The target is the sulfur carrier subunit of molybdopterin synthase from Gammaproteobacteria. The site is a largely hydrophobic face of its β-sheet, together with the adjoining loops, a short helix and the C-terminal tail.

Target sequence: MAFAMTINVLFFASLKEELGLESMTLDVHDSFCNRAELLELLQNKLGRERIAPLLMENVAIAVNQTIEKADFTVQTGDEVAFLPPITGG

The binder is a nanobody, numbered sequentially along its chain, that starts as: QVQLQESGGGLVQAGGSLRLSCAASGTIFSRGNVGWYRQAPGKEREFVATIVVDGRTFYADSVKGRFTISRDNAKNTVYLQMNSLKPEDTAVYYCAVYVSEGGPRDYWGQGTQVTVSS

Predicted starting complex, target first:
Amino acid sequence: MAFAMTINVLFFASLKEELGLESMTLDVHDSFCNRAELLELLQNKLGRERIAPLLMENVAIAVNQTIEKADFTVQTGDEVAFLPPITGG
Amino acid sequence: QVQLQESGGGLVQAGGSLRLSCAASGTIFSRGNVGWYRQAPGKEREFVATIVVDGRTFYADSVKGRFTISRDNAKNTVYLQMNSLKPEDTAVYYCAVYVSEGGPRDYWGQGTQVTVSS
């Protein structure tokens, strides 16, 4: 069996409060990940209603403290952070 | 009412350093995500760095390792330390804060010019 990469998903500020969750581990099977794929994995794990705050426009994603604008790669041990919008809007 | 005031911009040679400051009234920086943005002539405004209410910092790839954002809550001030400056860092730099408490709002400063000469 292929081994999955395990990443740490972090939720900051109002997202942490709205989800009632500060962090979780998530197994991913590809080194490539984008926002839609990540949200789909989280929806499958947590349910659509719980992740609704993450679906809001302009919620930002960072990998190891670098804000990602598009597709990104991950490896085991990476931190993938969700932030409320940096600028509102 | 929230007011943001940037300072510290100027002319500097490539390889040099500048420290930008953003001062705010009240406690807005302890209740919101504070960021720096920049806009060069003919380009769209781009994200530079942010410090979230929890204290964690995040950067655009183009500045990571050269710029450091920090916060002094006692002074209601956020800083951007810019090292190893390059001509492509030339822009107007804006401080902004996003607050979700009481409904989402953002507040912007007037901008400060940074010019990096070769």

All structures and changes in binding described here come from computation, not laboratory measurement. In the starting design, CDR2 lies across the sheet around target F12 and pairs with the backbone at target Q65 and I67, while CDR3 and the framework meet the tail around target I86. Each variant is made from the running best, initially this design.

For Y59H, the predicted outcome is a loss of affinity. This CDR2 residue forms backbone hydrogen bonds with target Q65 and I67, and histidine keeps them. Nearby, binder V52 gains contact with target F12 while binder V53 leaves target A13. These small shifts do not clearly explain the loss.

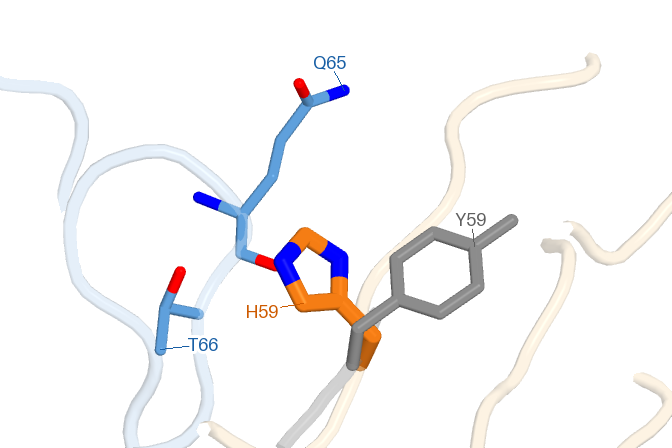
Y59H beside target Q65 and T66, with the old side chain gray, the new one orange and target residues blue. Dashes in these pictures mark polar contacts in a single prediction; the text counts only contacts that most of the models share.

Together, Y98S and D106R push predicted binding sharply downward. In CDR3, Y98 lies along the target tail from P85 to G88, and D106 hydrogen-bonds to the backbone of target G88. The variant has no reliable pose. Lost aromatic packing and the reversed charge are both plausible causes.

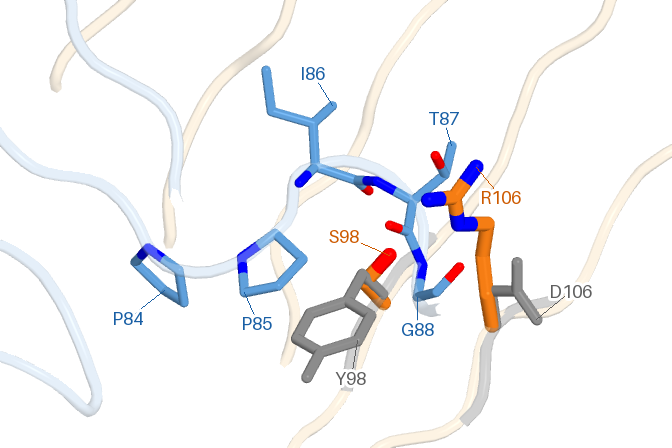
Y98S and D106R, laid onto the earlier pose, with target P84 through G88.

Consider F58G with Y59I. Relative to the running best, modelled affinity is greatly lowered. Binder F58 sits among target F12, A62, Q65, I67, A81 and L83, and the variant cannot be placed with confidence. Glycine would leave this patch uncovered and might loosen the neighbouring backbone pairing, although Y59I may also contribute.

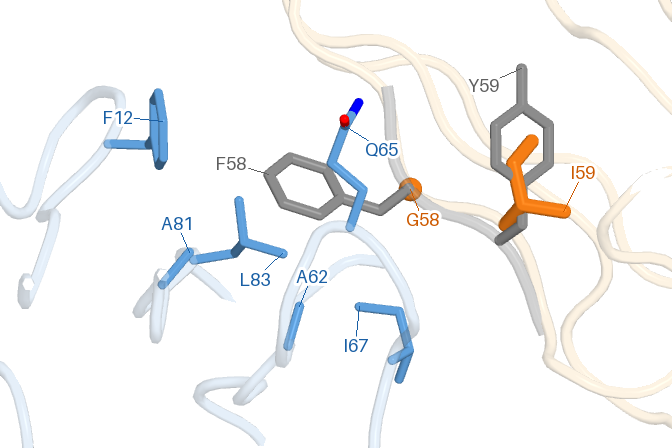
F58G and Y59I, laid onto the earlier pose, with target F12, A62, Q65, I67, A81 and L83.

The variant carrying R56M and S100T is predicted to associate more readily than the running best. In CDR2, methionine gives up the arginine's salt bridge to target E79, keeps its contact with target F12 and adds packing on target Q65. CDR3 position 100 only grazes target S14, before and after. A flexible nonpolar chain may suit this part of the sheet, but neither replacement is tested alone. Both are carried forward.

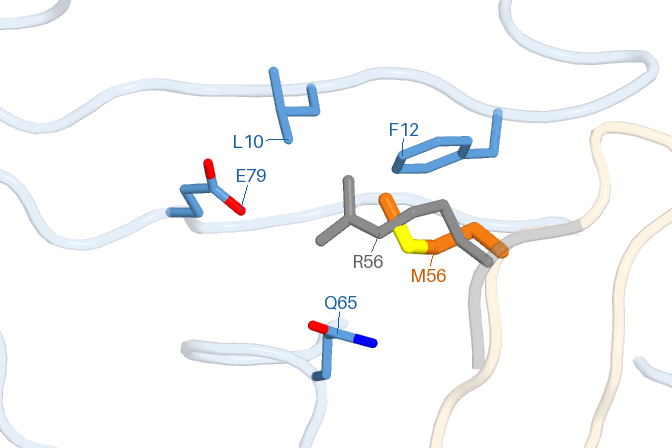
R56M with target L10, F12, Q65 and E79.

Versus the running best, the variant with V52T and F58L is expected to bind far worse. Both original CDR2 residues touch target F12, and no dependable pose emerges without them. Threonine brings a hydroxyl to a nonpolar contact, and leucine lacks the broad face of a ring; either could be responsible.

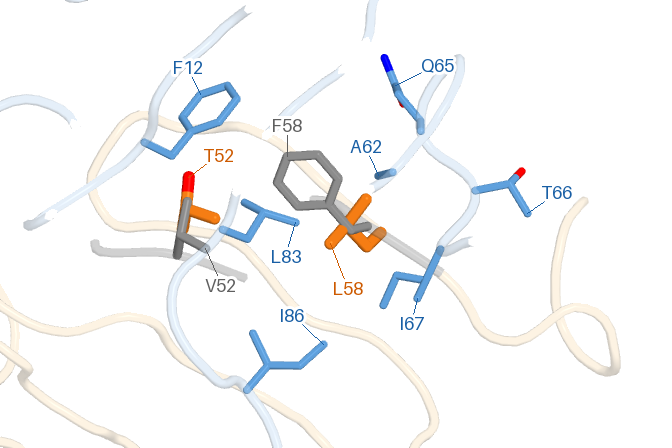
V52T and F58L with target F12, A62, Q65, I67 and L83.

For D54K with Y59E, the predicted outcome is a large loss of affinity. Binder D54, in CDR2, rests on target F12, hydrogen-bonds to the backbone of target A13 and forms a salt bridge with target K16. Lysine would turn that attraction into repulsion, while glutamate adds a charge beside the paired backbones. With the pose uncertain, their effects cannot be separated.

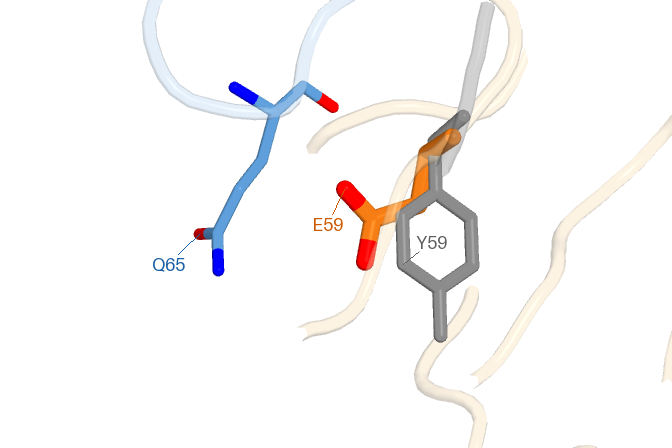
Y59E beside target Q65.

On its own, D54W drives computed binding steeply downward. The binder again has no well-defined placement. Tryptophan cannot reproduce the aspartate's bonds to target A13 and K16, and it may be too bulky for this edge of the site.

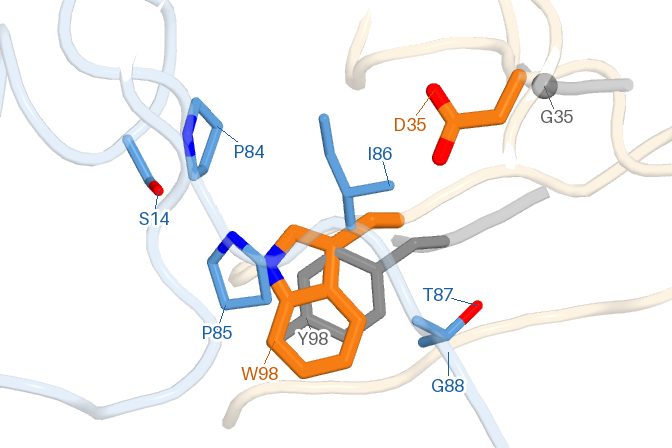
Y98W and G35D with target S14 and P84 through G88.

That paragraph and figure belong to neighbouring variants: G35D with Y98W is tried before D54W, and it too sends predicted binding steeply downward. Binder G35, in CDR1, lies just within reach of target I86, and binder Y98 lines the tail. No trustworthy pose results. Aspartate could crowd a nonpolar side chain with a charge, and tryptophan might not fit where tyrosine does. Neither this pair nor D54W is retained.

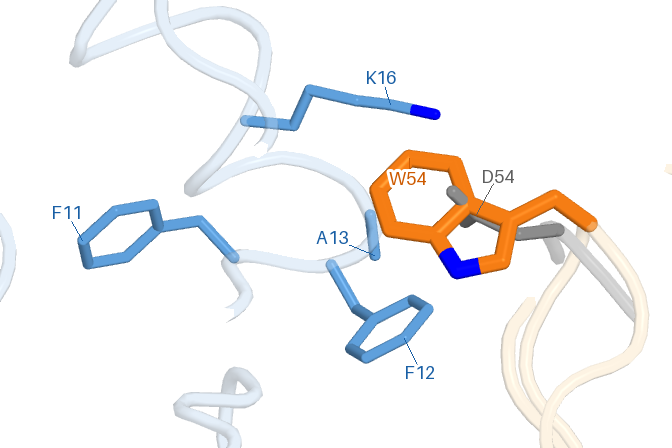
D54W, laid onto the earlier pose, with target F11, F12, A13 and K16.

The D106Y variant is modelled as associating more readily than the running best. Here the CDR3 aspartate only brushes target T87 to G89. Tyrosine packs against target I86, T87 and G88 and hydrogen-bonds to the target backbone from P85 to T87. Binder Y37 also gains a bond to the backbone of target I86, while binder Y98 trades target T87 for P84. An extended tail exposes its peptide groups, which probably favors a side chain offering both a ring and a hydroxyl. D106Y is carried forward.

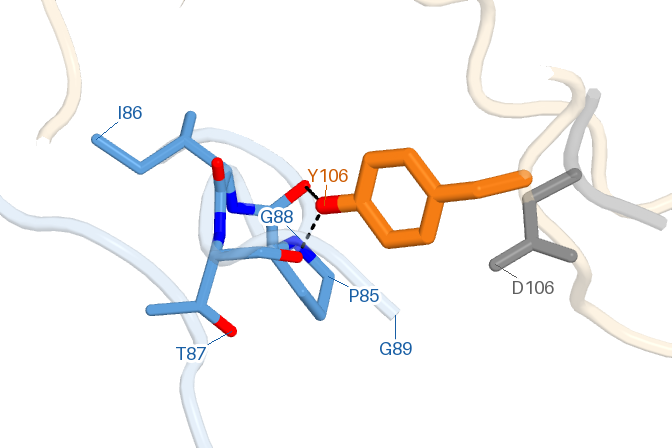
D106Y with target P85 through G89.

Against the running best, the combination of M56R and Y98E is predicted to bind far worse. Arginine restores the salt bridge to target E79 but gives up target Q65. Glutamate loses the tyrosine's packing on target P84 and P85 and makes only glancing contacts. Binder Y37 and D54 lose their hydrogen bonds to the target backbone, and binder V53 leaves target A13. The recovered salt bridge apparently cannot offset these losses.

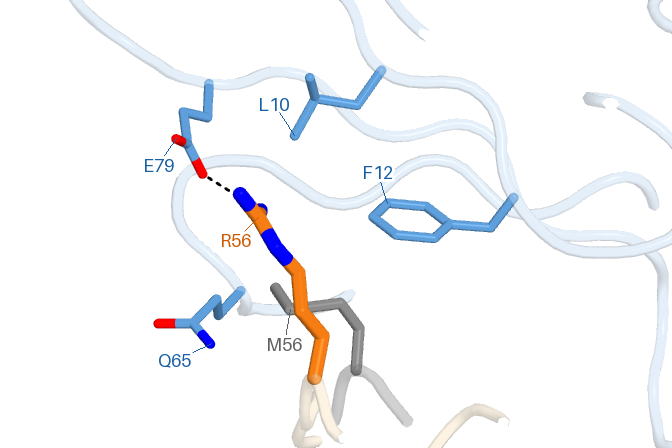
M56R with target L10, F12, Q65 and E79.

For N33L, the computed outcome is a loss of affinity. The CDR1 asparagine scarcely reaches target A13 and P84, whereas leucine packs on P84, and binder T100 gains contact with target S14. However, binder V53 and D54 lose contacts with target F12 and A13, suggesting that the local gain comes at the expense of CDR2.

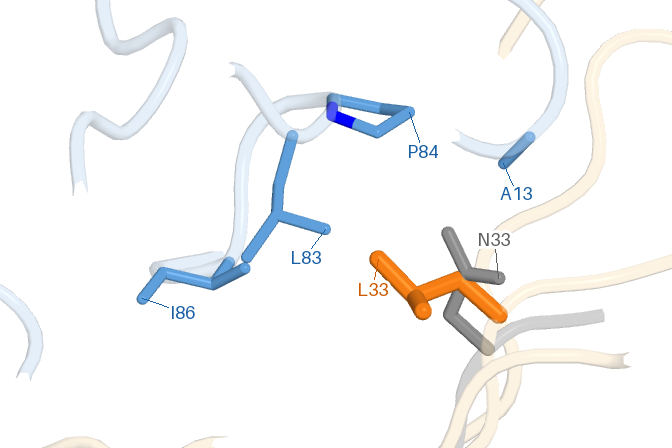
N33L with target A13, L83, P84 and I86.

Paired, D54W and Y59L push predicted binding far downward. They alter both the residue that bridges to target K16 and the one that pairs with target Q65 and I67, and the pose becomes uncertain. Since D54W alone has a similar effect in an earlier design, little can be inferred about leucine.

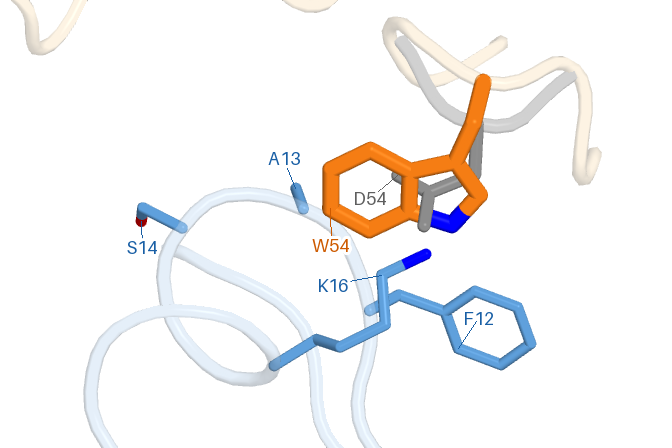
D54W, laid onto the earlier pose, with target F12, A13, S14 and K16.

Consider N33L with Y98E. Relative to the running best, predicted affinity is raised. Leucine now packs against target A13, P84 and I86, while glutamate keeps contact with target P84 and hydrogen-bonds to both the backbone and side chain of target S14. Binder R45, M56 and A96 gain contacts with target G89, L10 and I86 respectively, although binder Y37, V53 and D54 lose some of theirs.

N33L alone is unfavorable in the same background, as is Y98E alongside M56R, so the replacements appear to depend on context. Perhaps removing the tyrosine ring lets leucine settle against the tail, leaving glutamate to accept hydrogen bonds at the start of the target helix. Both are carried forward.

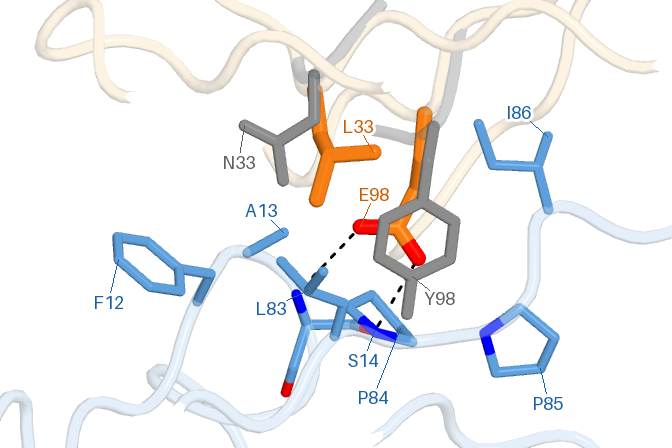
N33L and Y98E, with the old binder laid onto the new pose, near target A13, S14, P84, P85 and I86.

The variant with Y59N and A96G is expected to associate about as readily as the running best. Asparagine preserves the backbone pairing with target Q65 and I67, so a ring appears dispensable here. In CDR3, glycine gives up most of the alanine's contact with target I86, and binder R45 loses its bond to target G89. The pair is not kept.

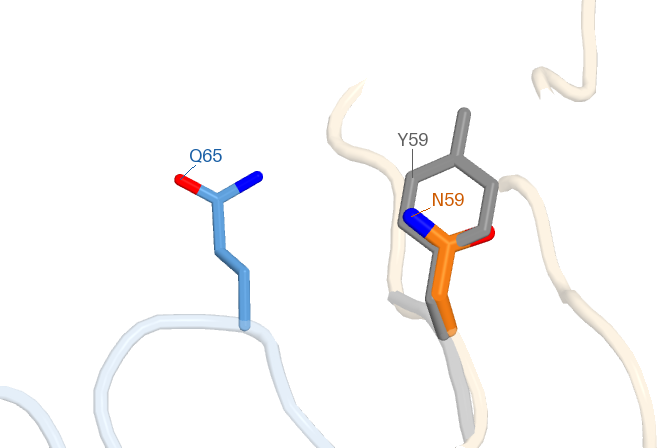
Y59N beside target Q65.

Versus the running best, F58Y is predicted to bind worse. Tyrosine touches the same target residues as phenylalanine, while binder M56 shifts from target Q65 to F12. The added hydroxyl gains no hydrogen bond to the target, so the cost may lie in burying a polar group in a mostly nonpolar patch.

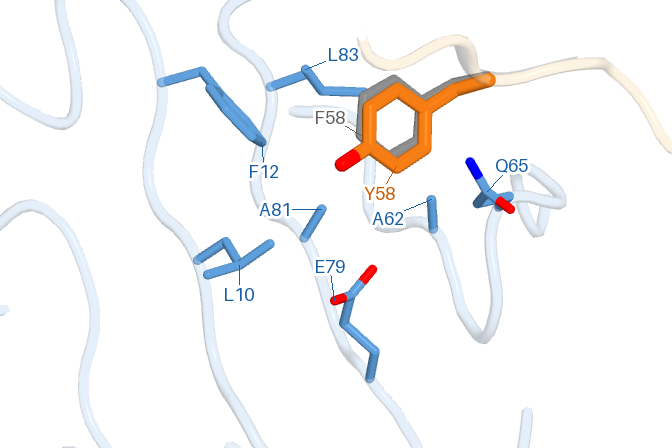
F58Y with target L10, F12, A62, Q65, E79, A81 and L83.

For L33R with V97I, the modelled outcome is a loss of affinity. Arginine hydrogen-bonds to the backbone of target P84 and P85 and still touches I86, but lacks the leucine's packing on target A13 and P84. CDR3 position 97 loses its faint contact with target I86. Despite gains elsewhere, binder A96 leaves target I86 and binder E98 loses its bonds to target S14, which may outweigh the new contacts.

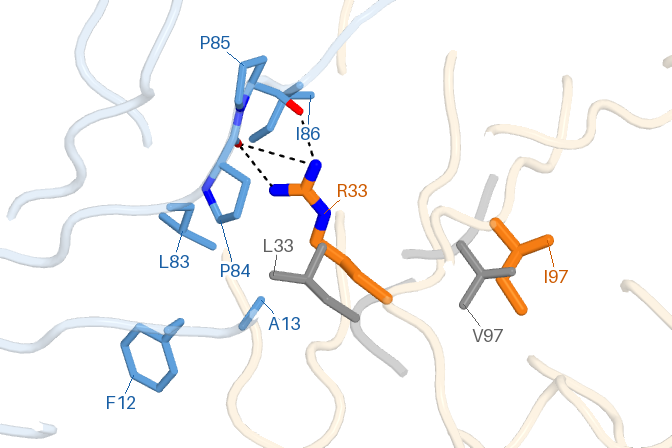
L33R and V97I with target F12, A13 and L83 through I86.

T100R moves predicted binding downward. The CDR3 threonine packs against target A13, S14 and E17. Arginine forms salt bridges with target E17 and E18 but leaves A13, while binder E98 loses its bond to the backbone of target S14 and binder Y106 leaves target T87. Exposed salt bridges often contribute little, and these may not repay the disturbed fit.

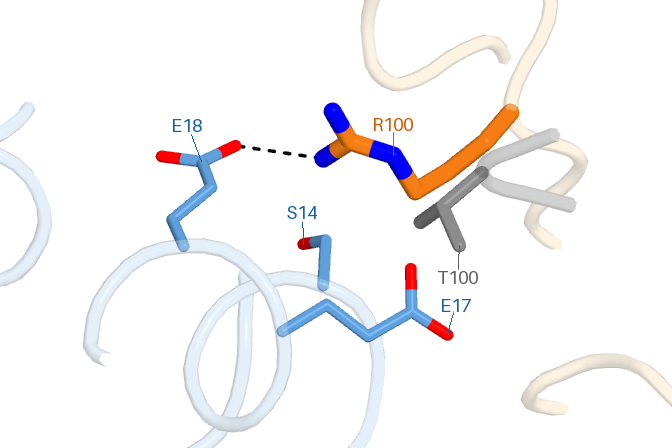
T100R, with the old binder laid onto the new pose, near target S14, E17 and E18.

Consider F58P with Y106E. Relative to the running best, computed affinity is greatly lowered. One ring is removed from the sheet and another from target I86 and T87, and no reliable pose remains. Proline may also distort the CDR2 strand, and glutamate brings a charge to a packing position.

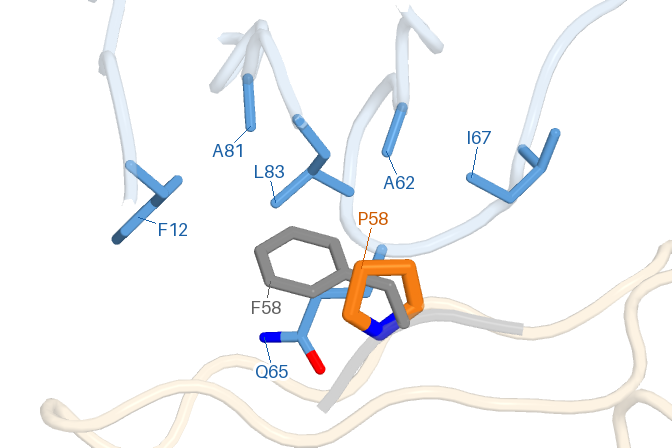
F58P with target F12, A62, Q65, I67, A81 and L83.

The best design overall carries N33L, R56M, Y98E, S100T and D106Y, and is predicted to bind far better than the start, with a confidently modelled interface.

Its sequence is: QVQLQESGGGLVQAGGSLRLSCAASGTIFSRGLVGWYRQAPGKEREFVATIVVDGMTFYADSVKGRFTISRDNAKNTVYLQMNSLKPEDTAVYYCAVEVTEGGPRYYWGQGTQVTVSS

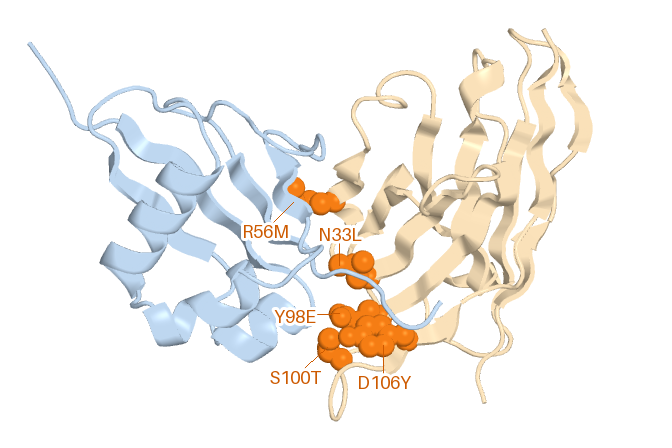
The final complex, with the target pale blue, the binder pale orange and the side chains that differ from the start as orange spheres.

The predictions favor a binder that covers the sheet and holds the tail. On the sheet, they favor phenylalanine at binder position 58, flanked by nonpolar V52 and M56, with the backbone of position 59 paired to target Q65 and I67. Along the tail, they favor tyrosine at binder position 106, which joins binder Y37 and W108 around target I86. Between these regions, binder L33 and E98 are favored as a pair, one packing and the other bonding to target S14, and threonine is preferred to arginine at binder position 100.

The predictions disfavor a hydroxyl on the ring at binder position 58, histidine at 59 and tryptophan at 54, and every variant lacking a ring at 58 fares far worse, though always with a second replacement. They also give no support to gaining a salt bridge at the expense of existing packing and hydrogen bonds.